# Mutations in a minibinder against a Pseudoalteromonas DUF1888 protein

The target is a DUF1888 domain-containing protein from Pseudoalteromonas.

Target sequence: MSESQTYNFTVNVTLNTENEAVFTYFQDGQQVSGGGTVNERNSLGIYTLDDATVDAGFQFTGAKFANLEGDCEQDFSFKVTNDGQAIEIADTDENSGTACMIFIVECNGTSYESADPQIKNED

Starting minibinder: SVDLYGMSLDELLEEVIEAIYAALSVIEKLSKKNAEGARKFFDNAMKAVENEKDEEKKKKMLRGAYYFAMVIYLQAMEELKRQ

Structure prediction before any mutation:
Amino acid sequence: MSESQTYNFTVNVTLNTENEAVFTYFQDGQQVSGGGTVNERNSLGIYTLDDATVDAGFQFTGAKFANLEGDCEQDFSFKVTNDGQAIEIADTDENSGTACMIFIVECNGTSYESADPQIKNED
Amino acid sequence: SVDLYGMSLDELLEEVIEAIYAALSVIEKLSKKNAEGARKFFDNAMKAVENEKDEEKKKKMLRGAYYFAMVIYLQAMEELKRQ
């Protein structure tokens, strides 16, 4: 039996001048891509909206996964937690490939999607 | 610098409305369509504030709206400088 690895990210959402959502990811106070390469089984990514984003009325409603290479999208699942302030992304890493992970948030009746990050599953 | 945390609800509301107006005015110089979209976002945010009963929650929501208005304003000003 192996222990799963948990990765914690803080997420900021803003709007650009074209009314598109801009997702920015942070880990340990430093801006990161929000994705990366996973080479371990059964990892868990926890993405938590920062205070400014929550104060503006944003909450997670879900996520979408799509293969870019291979068929690893089937390794991913999500669970919205903490009343929409966080989303958990589970990755079994059973299939090699690269997938787009798209977060879905809602603010005051309007839904927004992230551009990416990408997650690469390796053996 | 504006200290939002020391303001009364009325003071905060005035600051937020002023920030929204400034942001929308600059965006309109770039695109009337995009200014209309931003206006709808802030209209919905302000409706949510009006519907909230708890004063401390109202203040948090107003500070969130102020943050978004300032982020959008600064980005719009940078885009204008490139023209």

Every structure and outcome here comes from computation, with nothing measured at the bench.

## Mutant 1: A76G

A76G, in binder helix 3, outperforms the starting design in silico. Ala76 only grazes the target's Thr17, and so does the glycine. The differences appear elsewhere: binder Ile27 now rests against Thr17, while binder Asn34 stops doing so. Removing the methyl may let this target loop settle differently, though the contacts offer no firm explanation. This mutant becomes the parent.

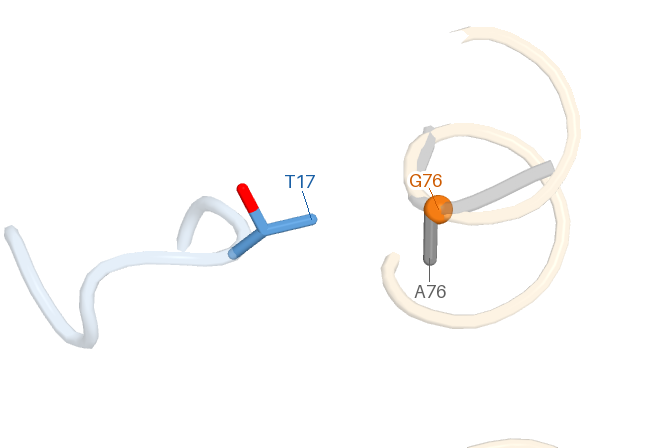
A76G beside target Thr17, with the old side chain in gray, the new residue in orange and the target in blue. Each close-up shows one of several predicted models, with close polar atoms joined by dashes; some don't hold up in repeat predictions, and the text doesn't count them.

## Mutant 2: A45N

With A45N in helix 2, predicted affinity falls sharply. The parent's Ala45 lightly touches target Asn108, whereas the mutant cannot be placed on the target with confidence. Asparagine is larger and needs hydrogen-bond partners, and this spot may offer neither the room nor the geometry. Ala45 stays.

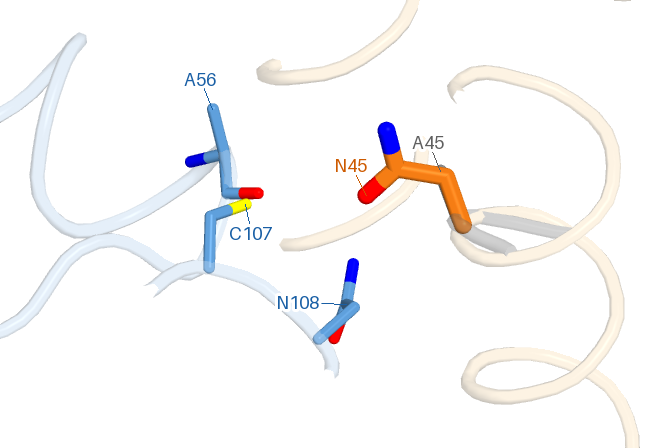
A45N laid onto the parent's pose, with target Ala56, Cys107 and Asn108.

## Mutant 3: N34R

The helix 2 mutation N34R scores far below the parent. Binder Asn34 lies against target Glu18 and has a backbone hydrogen bond with target Asn19. With arginine, no reliable complex emerges. A positive charge near a glutamate looks attractive on paper, but the long side chain may disturb the close approach that the backbone bond requires. The mutation is dropped.

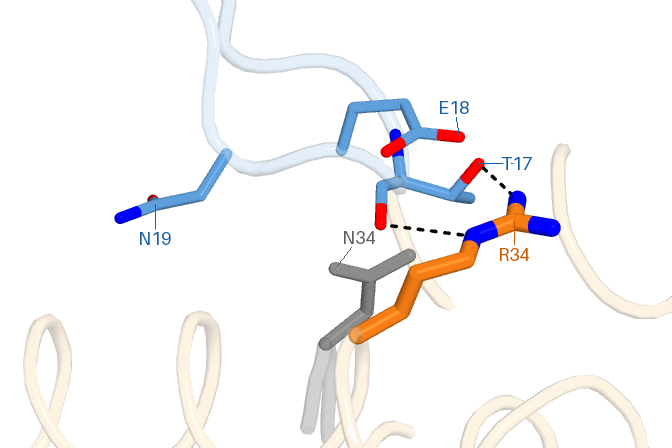
N34R with target Thr17, Glu18 and Asn19.

## Mutant 4: I72Q

Predicted affinity rises with I72Q in helix 3. Ile72 makes a hydrophobic contact with target Leu15. Glutamine instead forms hydrogen bonds to the backbone of target Asn16 and to target Asn19, while binder Ile27 loses its contact with target Thr17.

An amide can both donate and accept hydrogen bonds, so it probably satisfies polar groups on these strand residues that isoleucine cannot. The parent now carries A76G and I72Q.

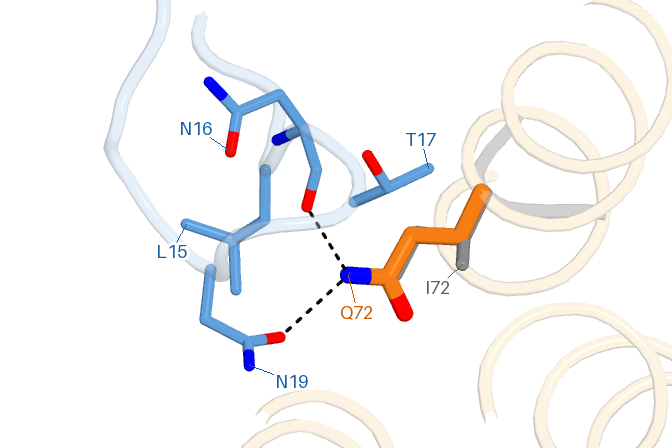
I72Q with target Leu15, Asn16, Thr17 and Asn19.

## Mutant 5: N34R on the Gln72 parent

Repeated on the new parent, N34R underperforms in silico by a wide margin. Here binder Asn34 touches both Thr17 and Glu18 of the target and keeps the backbone bond with Asn19. Arginine again leaves the binding mode uncertain. The same result in two backgrounds suggests that the trouble lies in how arginine fits this loop, and Asn34 is kept.

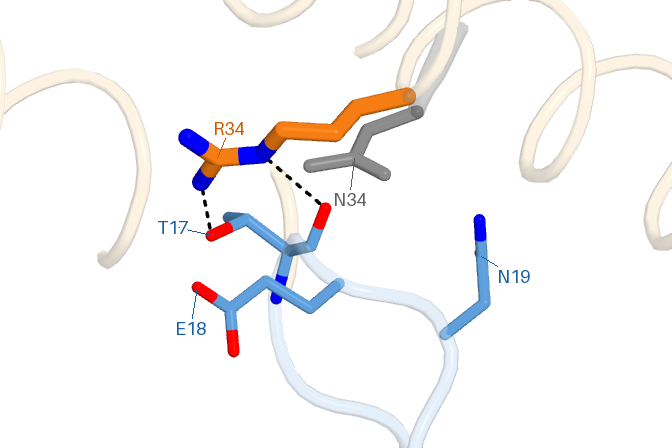
N34R in the Gln72 background, with target Thr17, Glu18 and Asn19.

## Mutant 6: M61F

M61F, in helix 3, scores far below the parent. Methionine and phenylalanine both just brush target Asp55, so the contacts do not explain the drop. One possibility is that a rigid ring fits poorly among the binder's own helices, where flexible methionine can adapt. The parent is unchanged.

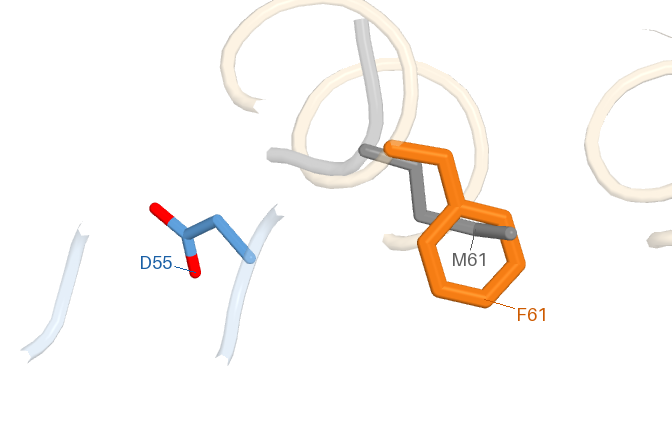
M61F near target Asp55.

## Mutant 7: Q72F

Predicted affinity falls when helix 3 takes Q72F. Phenylalanine lies against target Leu15 and Thr17 but cannot make glutamine's hydrogen bonds to the Asn16 backbone and Asn19. Elsewhere, binder Ile27 regains target Thr17, binder Gln75 bonds to the backbone of target Leu15, and binder Phe68 loses target Val13.

The new contacts apparently do not make up for the lost ones. Both isoleucine and phenylalanine score below glutamine, which points to hydrogen bonding as the useful feature here. Gln72 stays.

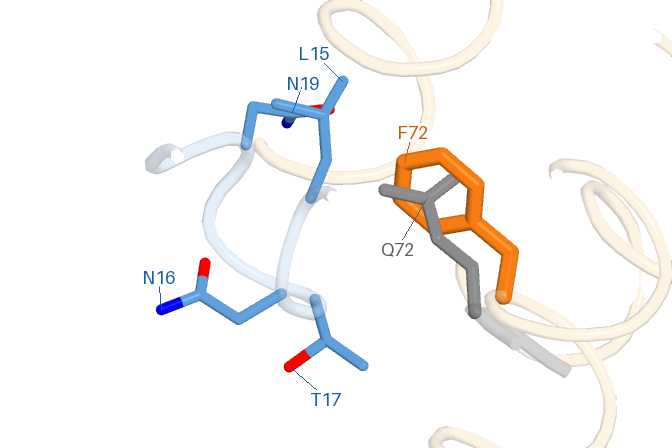
Q72F with target Leu15, Asn16, Thr17 and Asn19.

## Mutant 8: F41Y

F41Y in helix 2 heavily underperforms the parent in silico. Phe41 sits on a hydrophobic patch formed by target Leu15, Phe58 and Cys107, and the tyrosine version has no dependable placement. The only addition is a hydroxyl, which may crowd the patch or end up buried without a partner. Phe41 is retained.

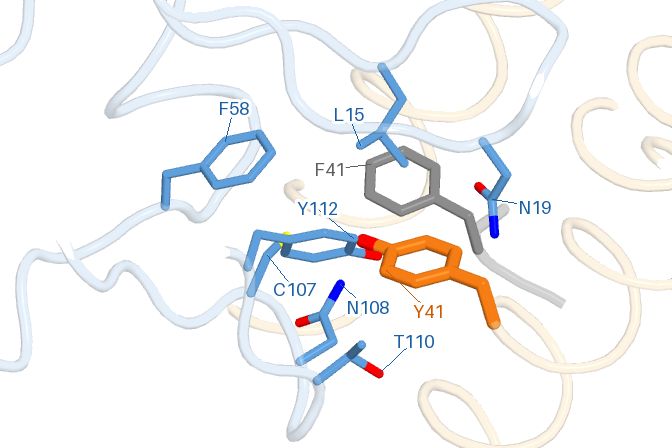
F41Y among target residues including Leu15, Phe58, Cys107 and Tyr112.

## Mutant 9: K60M

K60M, in helix 3, brings a large fall in predicted affinity and is not kept. Lys60 makes only glancing contact with target Asp55, yet with methionine the prediction no longer settles on a convincing complex. Methionine has much of lysine's length without its charge, so a lost attraction to this acidic part of the target is a plausible cause.

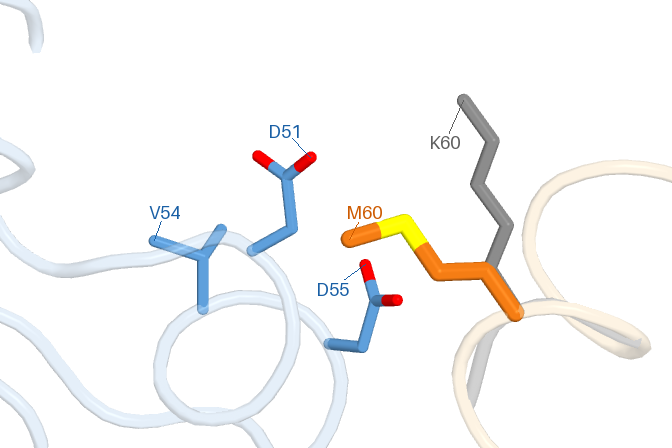
K60M laid onto the parent's pose, with target Asp51, Val54 and Asp55.

## Mutant 10: V71A

The helix 3 mutant V71A scores far below the parent. Val71 rests on target Thr14, while alanine has no consistent contact with the target. Binder Gln72 also loses its hydrogen bond to target Asn19. Valine's branched side chain probably fills the space against the strand and helps keep its neighbor aligned. Val71 stays.

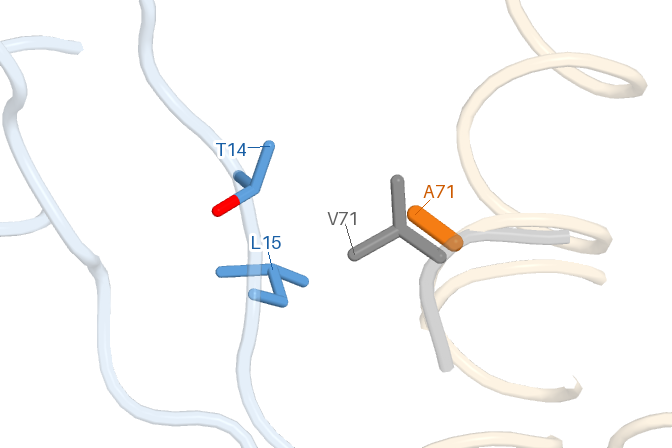
V71A with target Thr14 and Leu15.

## Mutant 11: K60L

Predicted affinity falls steeply with K60L in helix 3. The light contact between Lys60 and target Asp55 disappears, and the binder adopts a different pose, with leucine against target Ala66, Cys100, Ile102 and Pro117. These hydrophobic contacts belong to a much less favorable arrangement, so a well-packed side chain is not in itself a gain. The mutation is discarded.

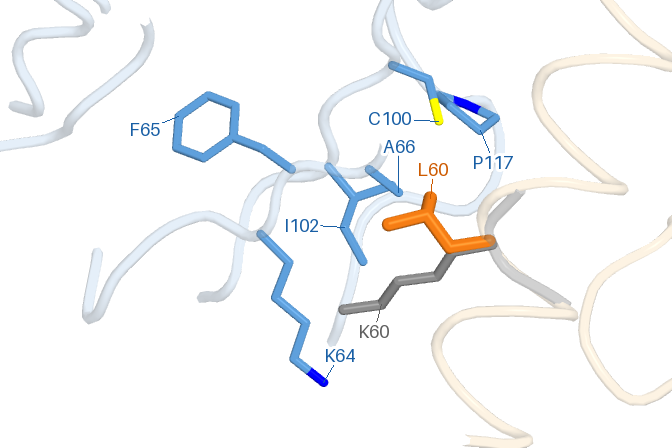
K60L with the old binder laid onto the new pose, near target residues including Ala66, Cys100, Ile102 and Pro117.

## Mutant 12: K60V

At the same position, K60V greatly underperforms in silico. Where the parent holds lysine near target Asp55, this mutant gives no trustworthy pose. Valine is a weak helix former, but methionine and leucine suit helices and also score far below lysine. The simplest shared explanation is the replacement of a positive charge by a hydrophobic group. Lys60 remains.

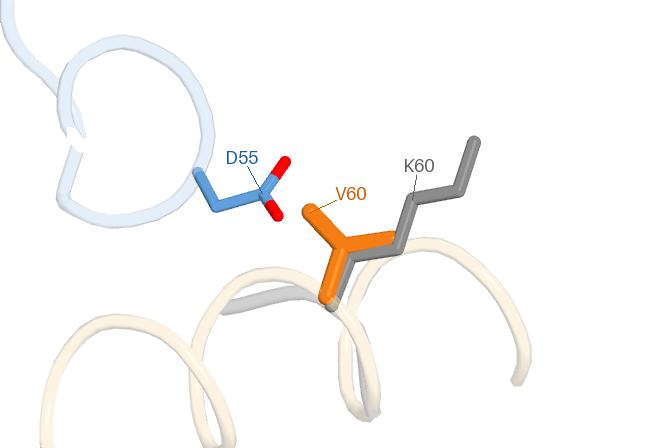
K60V laid onto the parent's pose, with target Asp55.

## Mutant 13: F41L

F41L, in helix 2, scores far below the parent. Phenylalanine's packing against target Leu15, Phe58 and Cys107 gives way to an uncertain complex. Leucine is still hydrophobic, but it is smaller and lacks a flat ring. Together with the tyrosine result, this suggests that the patch is selective for phenylalanine's size and shape, and the parent keeps it.

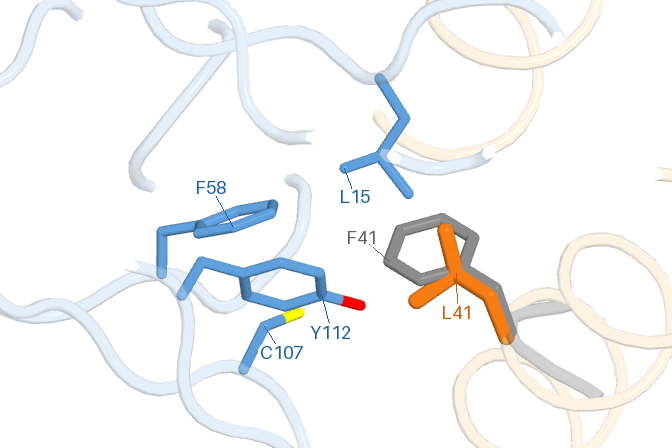
F41L laid onto the parent's pose, with target Leu15, Phe58, Cys107 and Tyr112.

## Mutant 14: L30Q

With L30Q in helix 1, predicted affinity falls a long way. Neither residue holds a steady contact with the target, but binder Phe68 loses target Val13 and binder Gln72 loses its bond to target Asn19. The effect looks indirect: leucine may support the helix packing that positions those side chains, a job that polar glutamine would do poorly. Leu30 is kept.

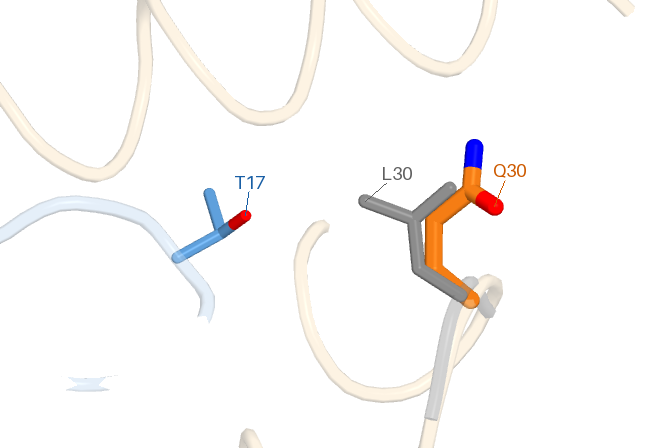
L30Q near target Thr17.

## Mutant 15: G64W

G64W in helix 3 underperforms the parent badly in silico. Gly64 skims Ala52, Asp55 and Ala56 on a helical stretch of the target, and with tryptophan the binder has no well-defined position. Glycine probably lets the two helices approach closely, leaving no space for an indole ring. The mutation is dropped.

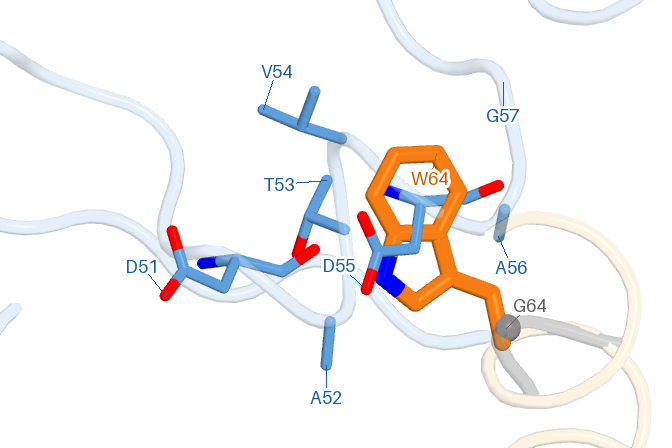
G64W laid onto the parent's pose, with target residues Asp51 through Gly57.

## Mutant 16: F68I

F68I, in helix 3, scores above the parent. Phe68 contacts target Val13, Thr14, Leu15, Ala56 and Phe58, whereas isoleucine keeps only Thr14, Leu15 and Ala56. The smaller footprint does not by itself explain the gain, but a compact hydrophobic side chain may seat more comfortably between the target's strand and helix. F68I joins A76G and I72Q in the parent.

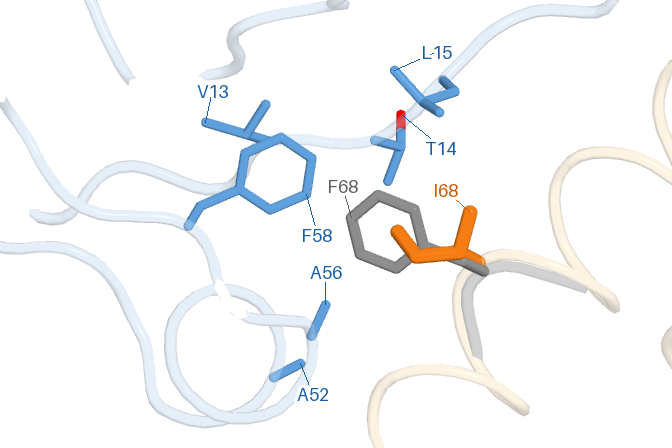
F68I with target Val13, Thr14, Leu15, Ala52, Ala56 and Phe58.

## Mutant 17: G64E

Predicted affinity falls sharply with G64E in helix 3. In place of glycine's light contacts with target Ala52, Asp55 and Ala56, glutamate presses on Ala56 and Gly57. Binder Tyr67 loses both its hydrogen bond to target Asn12 and its packing against Ala52, and binder Ile68 comes off target Leu15.

As with tryptophan, added bulk probably wedges the surfaces apart, and repulsion from Asp55 may add to the cost. Gly64 stays.

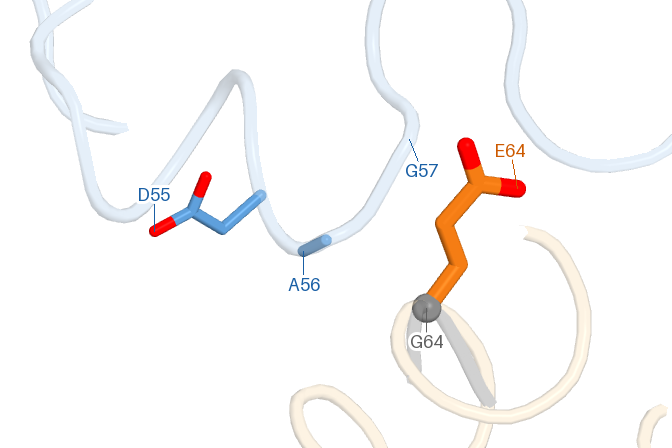
G64E with the old binder laid onto the new pose, near target Asp55, Ala56 and Gly57.

## What this target wants from a binder

The best design combines A76G, I72Q and F68I. It scores far above the starting design, and its interface is predicted with confidence.

Final sequence: SVDLYGMSLDELLEEVIEAIYAALSVIEKLSKKNAEGARKFFDNAMKAVENEKDEEKKKKMLRGAYYIAMVQYLQGMEELKRQ

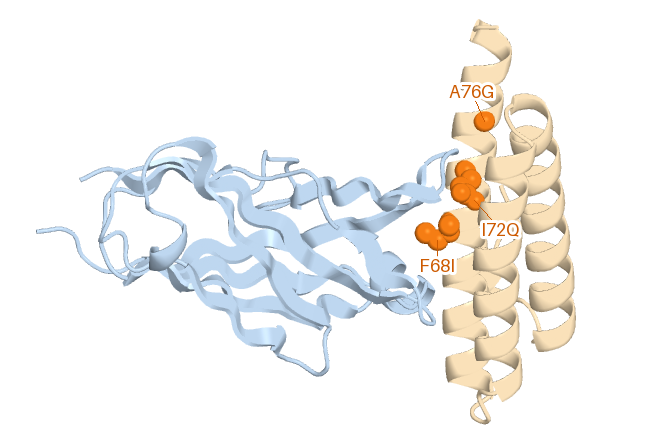
The final complex, with the target in pale blue, the binder in pale orange and the side chains that differ from the start as orange spheres.

The predictions favor a closely fitted hydrophobic center. Binder Phe41 covers target Leu15, Phe58 and Cys107, and neither tyrosine nor leucine can stand in for it. Branched aliphatic side chains suit binder positions 68 and 71, with isoleucine on target Thr14, Leu15 and Ala56 and valine on Thr14. Binder Leu30, which reaches target Thr17 in the final model, is preferred over glutamine.

Around that center, they favor hydrogen bonds. Binder Gln72 bonds to the target's Asn16 backbone and Asn19 while also touching Leu15, and binder Asn34 lies against Glu18 with a backbone bond to Asn19. Binder Tyr67 bonds to target Asn12, Gln75 rests on target Asn16 and Thr17, and Glu79 bonds to Thr17, although no mutant tests these three binder positions.

At the lightly contacting binder positions, the predictions favor glycine at 64 and 76, alanine at 45, lysine at 60 and methionine at 61. The changes to avoid are added bulk at 45 or 64, a hydrophobic residue at 60, phenylalanine at 61, arginine at 34, alanine at 71 and a hydrophobic replacement for Gln72.